Designing a nanobody against a polymerase beta nucleotidyltransferase domain

The target is a polymerase beta nucleotidyltransferase domain-containing protein from Anaerolineae, and the sequence used here may be a single domain of it. The site spans a helix with exposed aromatic side chains and a neighbouring strand rich in charged ones.

The target sequence is: MSIDIKAAKKSFVARQQKRFEQQETIRIAVLDKVRKAIPAIVARYADVEAVYLFGSILRPGAFTYDSDIDVAVEKISAEEYFRLWQDLETALPDWAIDLRDLPPDTNFTRQIYRTGEKIYGG

The starting nanobody is: QVQLQESGGGLVQAGGSLRLSCAASGHVKRMLNAGWFRQAPGKEREFVGAIWWSGITISYADSVKDRFTISRDNAKNTVYLEMNNLKPEDTAVYYCAARVKVIKSGGKLRSLFYWGQGTQVTVSS

The predicted pose of the binder on its target:
Amino acid sequence: MSIDIKAAKKSFVARQQKRFEQQETIRIAVLDKVRKAIPAIVARYADVEAVYLFGSILRPGAFTYDSDIDVAVEKISAEEYFRLWQDLETALPDWAIDLRDLPPDTNFTRQIYRTGEKIYGG
Amino acid sequence: QVQLQESGGGLVQAGGSLRLSCAASGHVKRMLNAGWFRQAPGKEREFVGAIWWSGITISYADSVKDRFTISRDNAKNTVYLEMNNLKPEDTAVYYCAARVKVIKSGGKLRSLFYWGQGTQVTVSS
């Protein structure tokens, strides 16, 4: 009984570690891709002041294959918002994009400034 | 399965009015930012206007400003385009697009973008 239980626990832990490592490989690869692709796209948008990544893509162990890529944009018009959304979907077809604007003086915007990763702008 | 469906298109004489609707259906928590686009034959799809989920920010293309009005009914998960003083150059297929908070398996919420199927608006002189 004790040996069989120990072997089962070891096997369970090993499978969990392998799934974590596989997920982390994906997260790191996607993070590297978006750090390059998103700024290249946003550069065509003259009024955009900054772009941040946020959410699970920034957290080890939190990003899975059905996670969103969470993107926040500072200073974007309504027309540019939907156009940028379309451009991002075209460039990153394997991932759902959650595109958020950053209205001034909101708790969301303050949280993004505090914890987000700026990938575009000064 | 979540879908956006436009309705209210049709044939109208120049100077007339139409009201388009775009309703989100399926396992939908709420419709968020939404926009209207149109595509005339042989032309690229162009922006018409948009409304934020808060309802405060509304934007229009210059060509339709002062003639078109966007509004929303959050209880019905519906966005409207009221078109007045229609001109033949407004003839197009009108599409809505929206970011929608959807309910996935297990009650998990996701924000996803959808396009509608389009509704034809034809303005005769």

Residues are numbered sequentially along each chain, not by an antibody scheme. All structures and outcomes are computed rather than measured, with each effect drawn from a comparison of predicted interfaces.

At the start, the binder's Asn33, Phe37, Phe47, Trp52 and Phe113 cover the target helix between Ala78 and Trp85. From the binder's third binding loop, CDR3, Arg99 and Arg110 reach for target aspartates. Each design is compared with the baseline, meaning the best design so far, and its substitutions are kept only if it becomes the new baseline.

The first design changes binder glycine 35 to asparagine, leucine 112 to phenylalanine and phenylalanine 113 to tryptophan. Gly35 and Leu112 graze target Phe82 and Ala96 respectively, while Phe113 rests against target Tyr81, Phe82 and Trp85. The design ranks lower and has no reliable modelled pose. All three residues grow, so crowding is plausible, though none can be singled out.

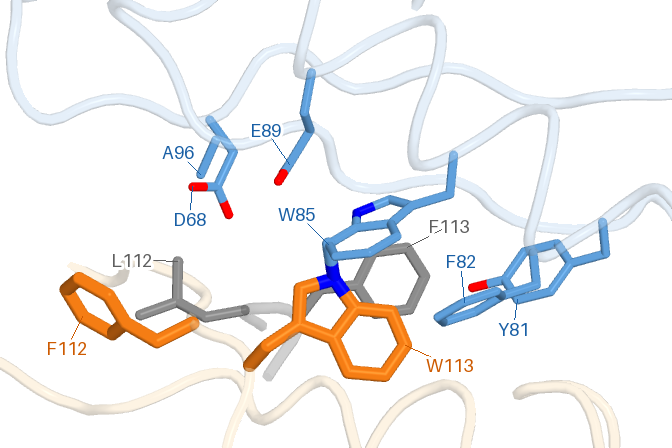
Phenylalanine 113 to tryptophan and leucine 112 to phenylalanine, with old side chains gray, new ones orange, and target residues including Tyr81, Phe82 and Trp85 blue. The close-ups each come from a single predicted structure, whose polar contacts are dashed; the text goes by what most predictions agree on, which may be fewer bonds.

Next, binder arginine 110 changes to isoleucine. The arginine forms a salt bridge with target Asp68 and a hydrogen bond to the backbone of target Asp66. This design is predicted to bind worse, and its placement is uncertain. Isoleucine's side chain can make neither interaction, which may matter in this version of the loop.

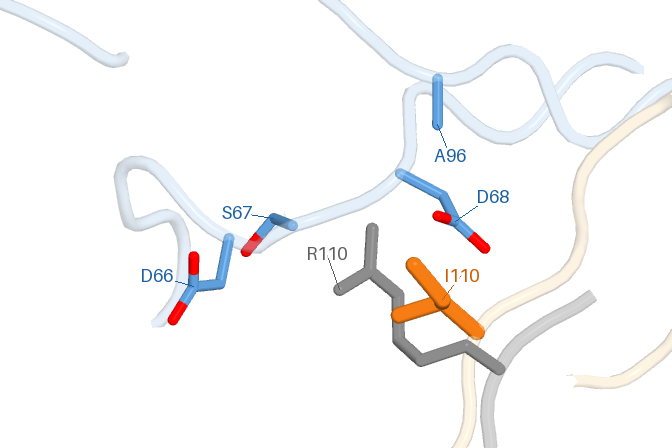
Arginine 110 to isoleucine, near target Asp66 and Asp68.

The third design changes binder phenylalanine 113 to leucine, replacing the ring that meets target Tyr81, Phe82 and Trp85. It ranks far higher and becomes the baseline. Leu113 lies against target Phe82, Trp85 and Glu89. Binder Trp52 gains contact with target Phe82, binder Arg99 with target Trp85, and binder Arg45 makes a backbone hydrogen bond to target Arg83, although binder Asn33 stops leaning on target Tyr81. A smaller hydrophobic side chain probably lets the surrounding surface settle more closely onto the helix.

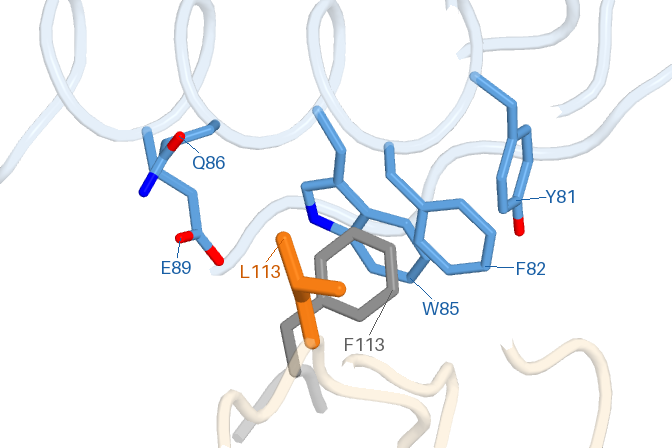
Phenylalanine 113 to leucine, with target Tyr81, Phe82, Trp85 and Glu89.

Two CDR3 substitutions follow, arginine 99 to lysine and serine 111 to alanine. Arg99 forms a salt bridge with target Asp98 and lies against target Trp85 and the like-charged Arg100. Ser111 only brushes target Trp85, Ile97 and Asp98. The result is a far poorer predicted binder, with no dependable pose to show what either change does.

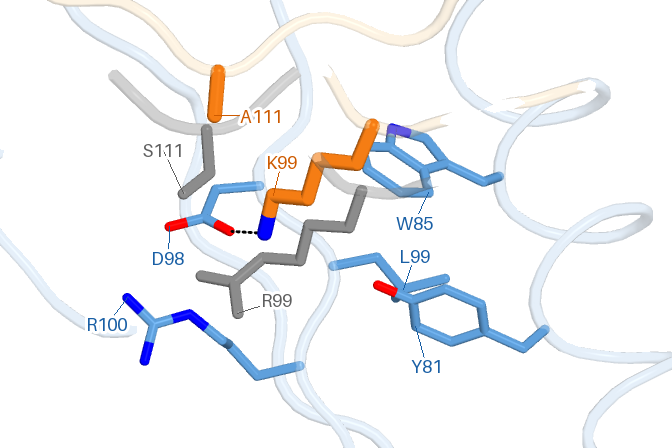
Arginine 99 to lysine and serine 111 to alanine, with target Trp85, Asp98 and Arg100.

The fifth design changes binder tryptophan 52 to phenylalanine, arginine 110 to isoleucine and leucine 112 to glycine. Trp52, in CDR2, covers target Ala78, Tyr81 and Phe82 and donates a hydrogen bond to target Asp101. Arg110 holds target Asp66 and Asp68, and Leu112 skims target Trp85 and Ala96. The combination is predicted to diminish binding greatly. No trustworthy pose emerges, so the cause stays open.

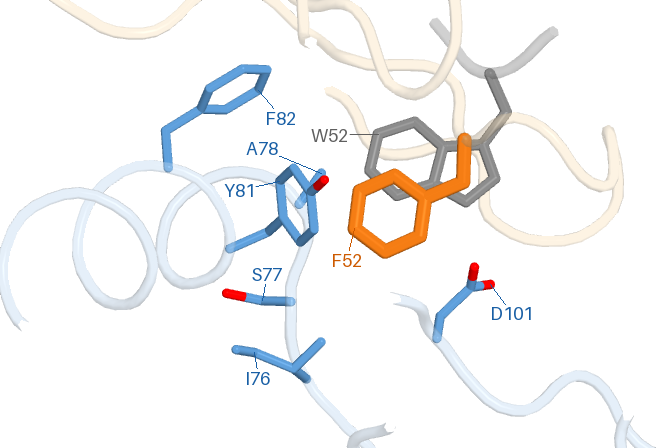
Tryptophan 52 to phenylalanine, with target Ala78, Tyr81, Phe82 and Asp101.

Near the base of CDR3, the next design changes alanine 98 to proline. The alanine makes only faint contact with target Phe82. This design ranks far lower and cannot be placed with confidence. Proline restricts the backbone and removes its amide hydrogen, which could distort the start of the loop.

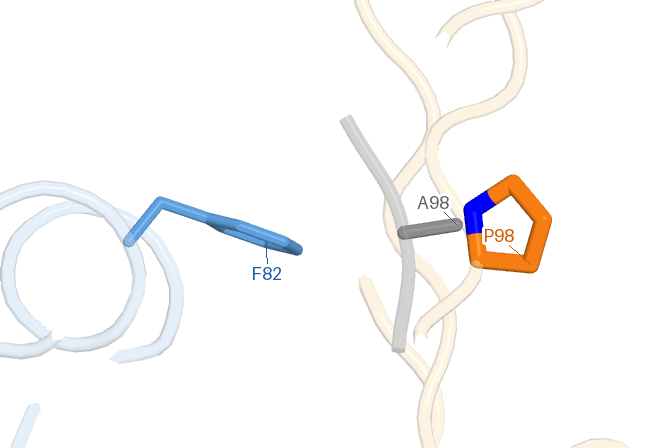
Alanine 98 to proline, beside target Phe82.

The seventh design combines tryptophan 52 to phenylalanine, arginine 99 to lysine and serine 111 to alanine. These binder residues supply, in turn, helix contacts and a bond to target Asp101, the salt bridge to target Asp98, and a light touch around target Ile97. It is predicted to bind far worse. The pose is again too uncertain to explain why.

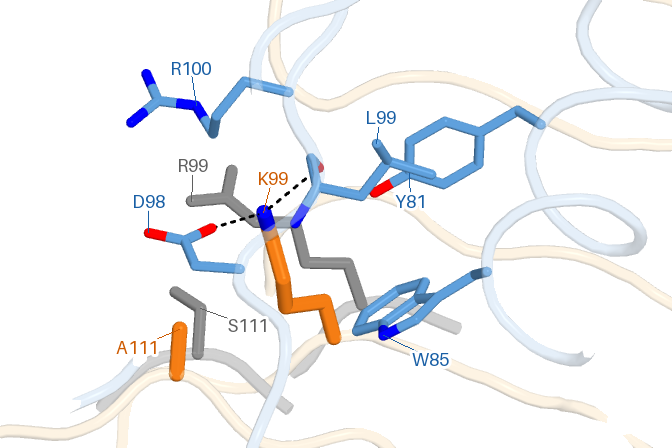
Arginine 99 to lysine and serine 111 to alanine, near target Tyr81, Trp85 and Asp98.

Then binder arginine 99 changes to lysine alone, at its place among target Trp85, Asp98 and Arg100. The design ranks far lower. Lys99 keeps the salt bridge and the Trp85 contact, and adds a hydrogen bond to the backbone of target Leu99. However, it no longer rests against target Arg100, while remaining near its positive charge. Arginine's flat, delocalised guanidinium group may suit a spot between a tryptophan and another arginine better than lysine's compact charge does.

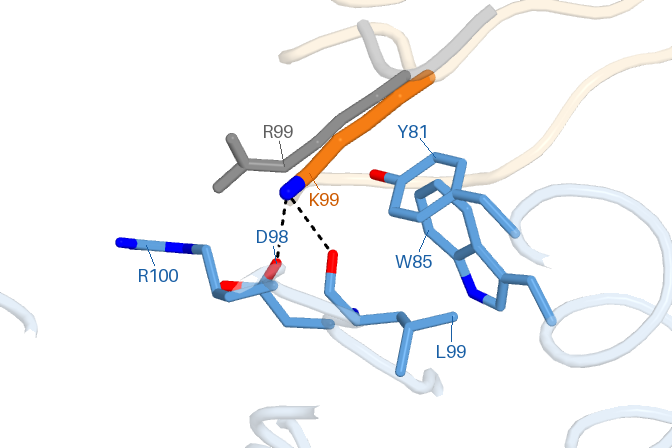
Arginine 99 to lysine, with target Trp85, Asp98, Leu99 and Arg100.

The ninth design changes binder tryptophan 52 to phenylalanine, arginine 99 to lysine and leucine 112 to glycine. The first two residues link the target helix to target Asp101 and Asp98, while the leucine is peripheral. This is a poorer predicted binder. Phe52 meets target Ala78, Tyr81 and Asp101 without the hydrogen bond, and Lys99 behaves as before. The drop is smaller than with lysine alone, suggesting that one or both companions partly compensate.

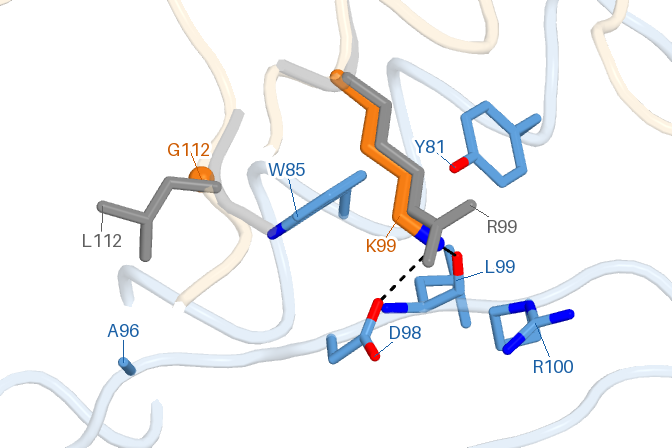
Arginine 99 to lysine and leucine 112 to glycine, with target Trp85, Ala96 and Asp98.

Another design pairs alanine 34 to valine, in CDR1, with tryptophan 52 to phenylalanine. Ala34 scarcely reaches target Phe82, while Trp52 spans target Ala78, Tyr81, Phe82 and Asp101. The pair is predicted to boost binding, and both enter the baseline. Val34 remains marginal, and Phe52 touches all four target residues but loses the hydrogen bond. Binder Asn33 now lies against target Tyr81 and hydrogen bonds to both it and target Asp101. The smaller ring may leave room for the asparagine, or the valine may reposition it.

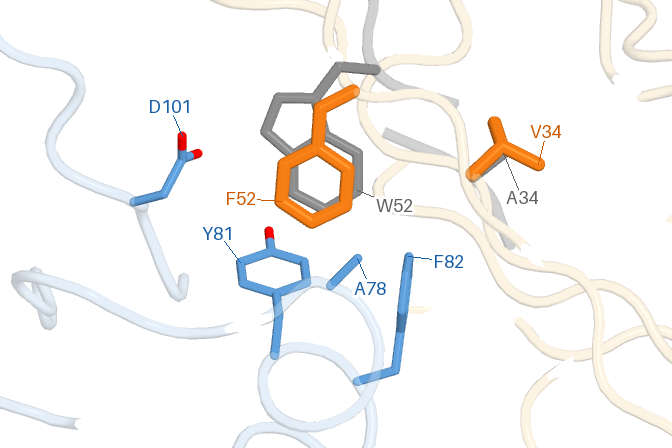
Tryptophan 52 to phenylalanine and alanine 34 to valine, with target Ala78, Tyr81, Phe82 and Asp101.

The eleventh design changes CDR3 arginine 99 to lysine, glycine 106 to serine and serine 111 to alanine. Arg99 still pairs with target Asp98, Gly106 has no lasting contact, and Ser111 grazes the site. It ranks far lower. Ser106 and Ala111 add no contacts, Lys99 again loses the close fit against target Arg100, and binder Asn33 and Ser54 lose hydrogen bonds to target Asp101. Given its effect alone, lysine is the likeliest cause.

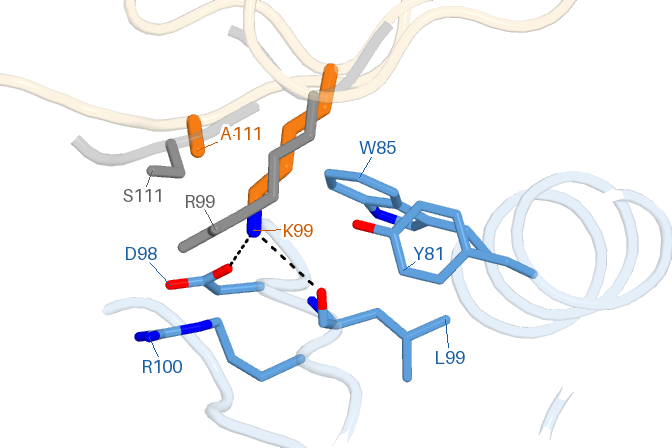
Arginine 99 to lysine and serine 111 to alanine, beside target Trp85, Asp98 and Leu99.

The following design changes binder arginine 99 to lysine and arginine 110 to isoleucine, altering the salt bridge partners of target Asp98 and Asp68. It is predicted to bind worse. Ile110 only skims target Asp68 and Ala96, and binder Asn33 loses its bond to target Asp101. A new salt bridge from binder Lys108 to target Asp66 apparently does not make up the difference.

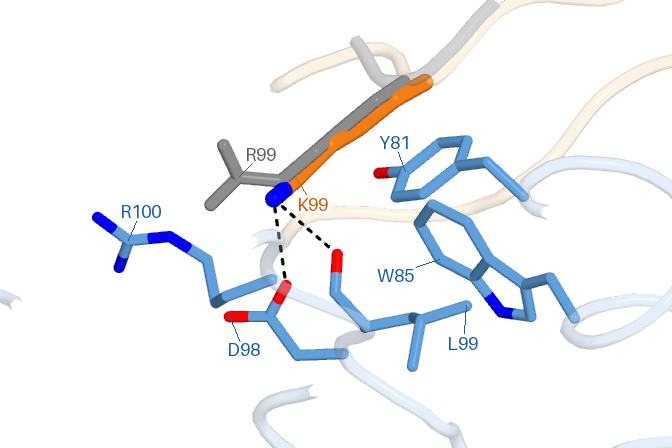
Arginine 99 to lysine, among target Trp85, Asp98 and Arg100.

The thirteenth design changes binder isoleucine 56 to aspartate, arginine 110 to isoleucine and leucine 112 to glycine. Ile56, in CDR2, has no stable contact, Arg110 engages target Asp66 and Asp68, and Leu112 brushes target Trp85 and Ala96. This is a better predicted binder and becomes the baseline. The contacts do not explain it: neither Asp56 nor Ile110 holds the target, and Gly112 only grazes target Trp85. The sequence differs from the fifth design only by Val34 and Asp56, which suggests a strong dependence on context.

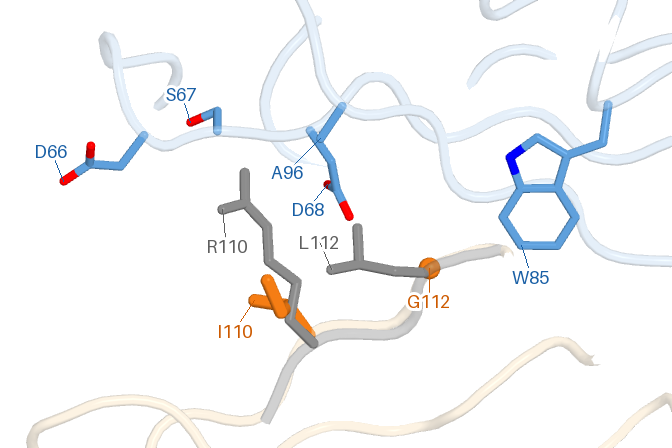
Arginine 110 to isoleucine and leucine 112 to glycine, with target Asp66, Asp68, Trp85 and Ala96.

In CDR1, the next design changes asparagine 33 to tyrosine. The asparagine sits against target Tyr81 and hydrogen bonds to it and to target Asp101. The substitution is predicted to diminish binding sharply, and leaves no reliable pose. A bulky ring probably cannot fit where the short amide links helix and strand.

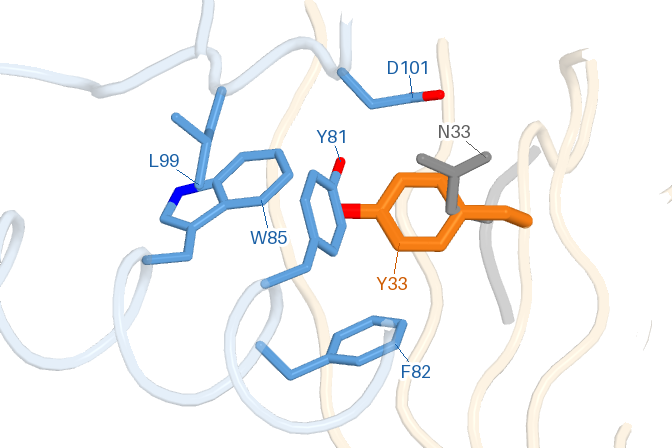
Asparagine 33 to tyrosine, overlaid on the baseline pose, with target Tyr81, Phe82 and Asp101.

Another single substitution changes binder leucine 113 to proline, where the leucine nestles against target Phe82 and Trp85. The design ranks far lower, with an uncertain placement. Proline likely both shortens the hydrophobic reach and strains the loop backbone.

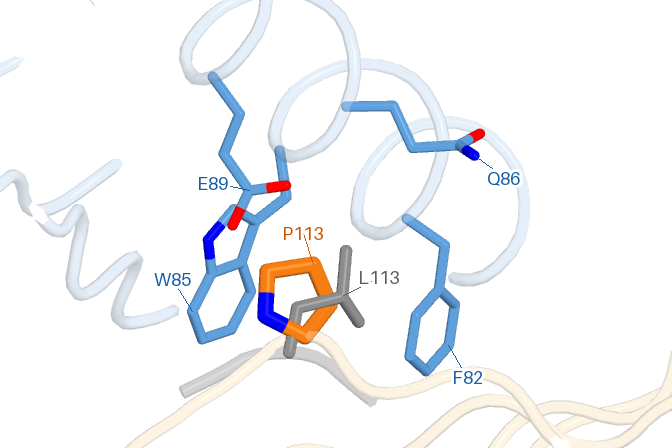
Leucine 113 to proline, overlaid on the baseline pose, with target Phe82 and Trp85.

The sixteenth design changes binder arginine 99 to lysine and valine 100 to leucine. Arg99 contacts target Trp85, Asp98 and Arg100, while the valine has no persistent partner. It is a poorer predicted binder. Leu100 gains no contact, Lys99 repeats its earlier pattern, binder Asn33 loses its bond to target Asp101, and binder Ser54 leaves target Pro103. Lysine is again the probable cause.

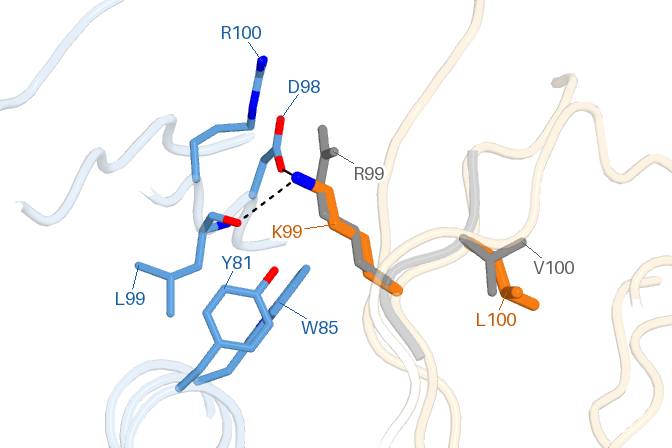
Arginine 99 to lysine and valine 100 to leucine, with target Trp85, Asp98 and Arg100.

The best design overall is the thirteenth, which ranks far higher than the start and has a confidently predicted interface. It carries alanine 34 to valine, tryptophan 52 to phenylalanine, isoleucine 56 to aspartate, arginine 110 to isoleucine, leucine 112 to glycine and phenylalanine 113 to leucine.

Its sequence is: QVQLQESGGGLVQAGGSLRLSCAASGHVKRMLNVGWFRQAPGKEREFVGAIFWSGDTISYADSVKDRFTISRDNAKNTVYLEMNNLKPEDTAVYYCAARVKVIKSGGKLISGLYWGQGTQVTVSS

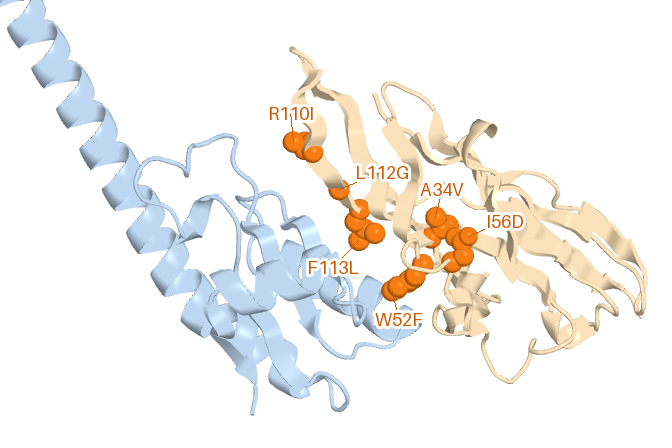
The final complex, with the target pale blue, the binder pale orange, and side chains that differ from the start as orange spheres.

Against this target, the predictions favor a hydrophobic surface of moderate bulk over the helix. Binder Leu113 fits target Phe82 and Trp85, and binder Phe52, which arrives together with Val34, covers target Ala78, Tyr81 and Phe82. The binder's Phe37, Phe47, Ala97 and Trp115 complete that surface. Along the strand, the predictions favor a small polar asparagine at binder position 33, linking target Tyr81 and Asp101, and arginine at binder position 99, pairing with target Asp98. The salt bridge from binder position 110 can be given up in a suitable context.

The binder changes they disfavor are lysine at 99, which ranks lower in every design that carries it, tyrosine at 33, proline at 98 or 113, and enlarging positions 35, 112 and 113 together.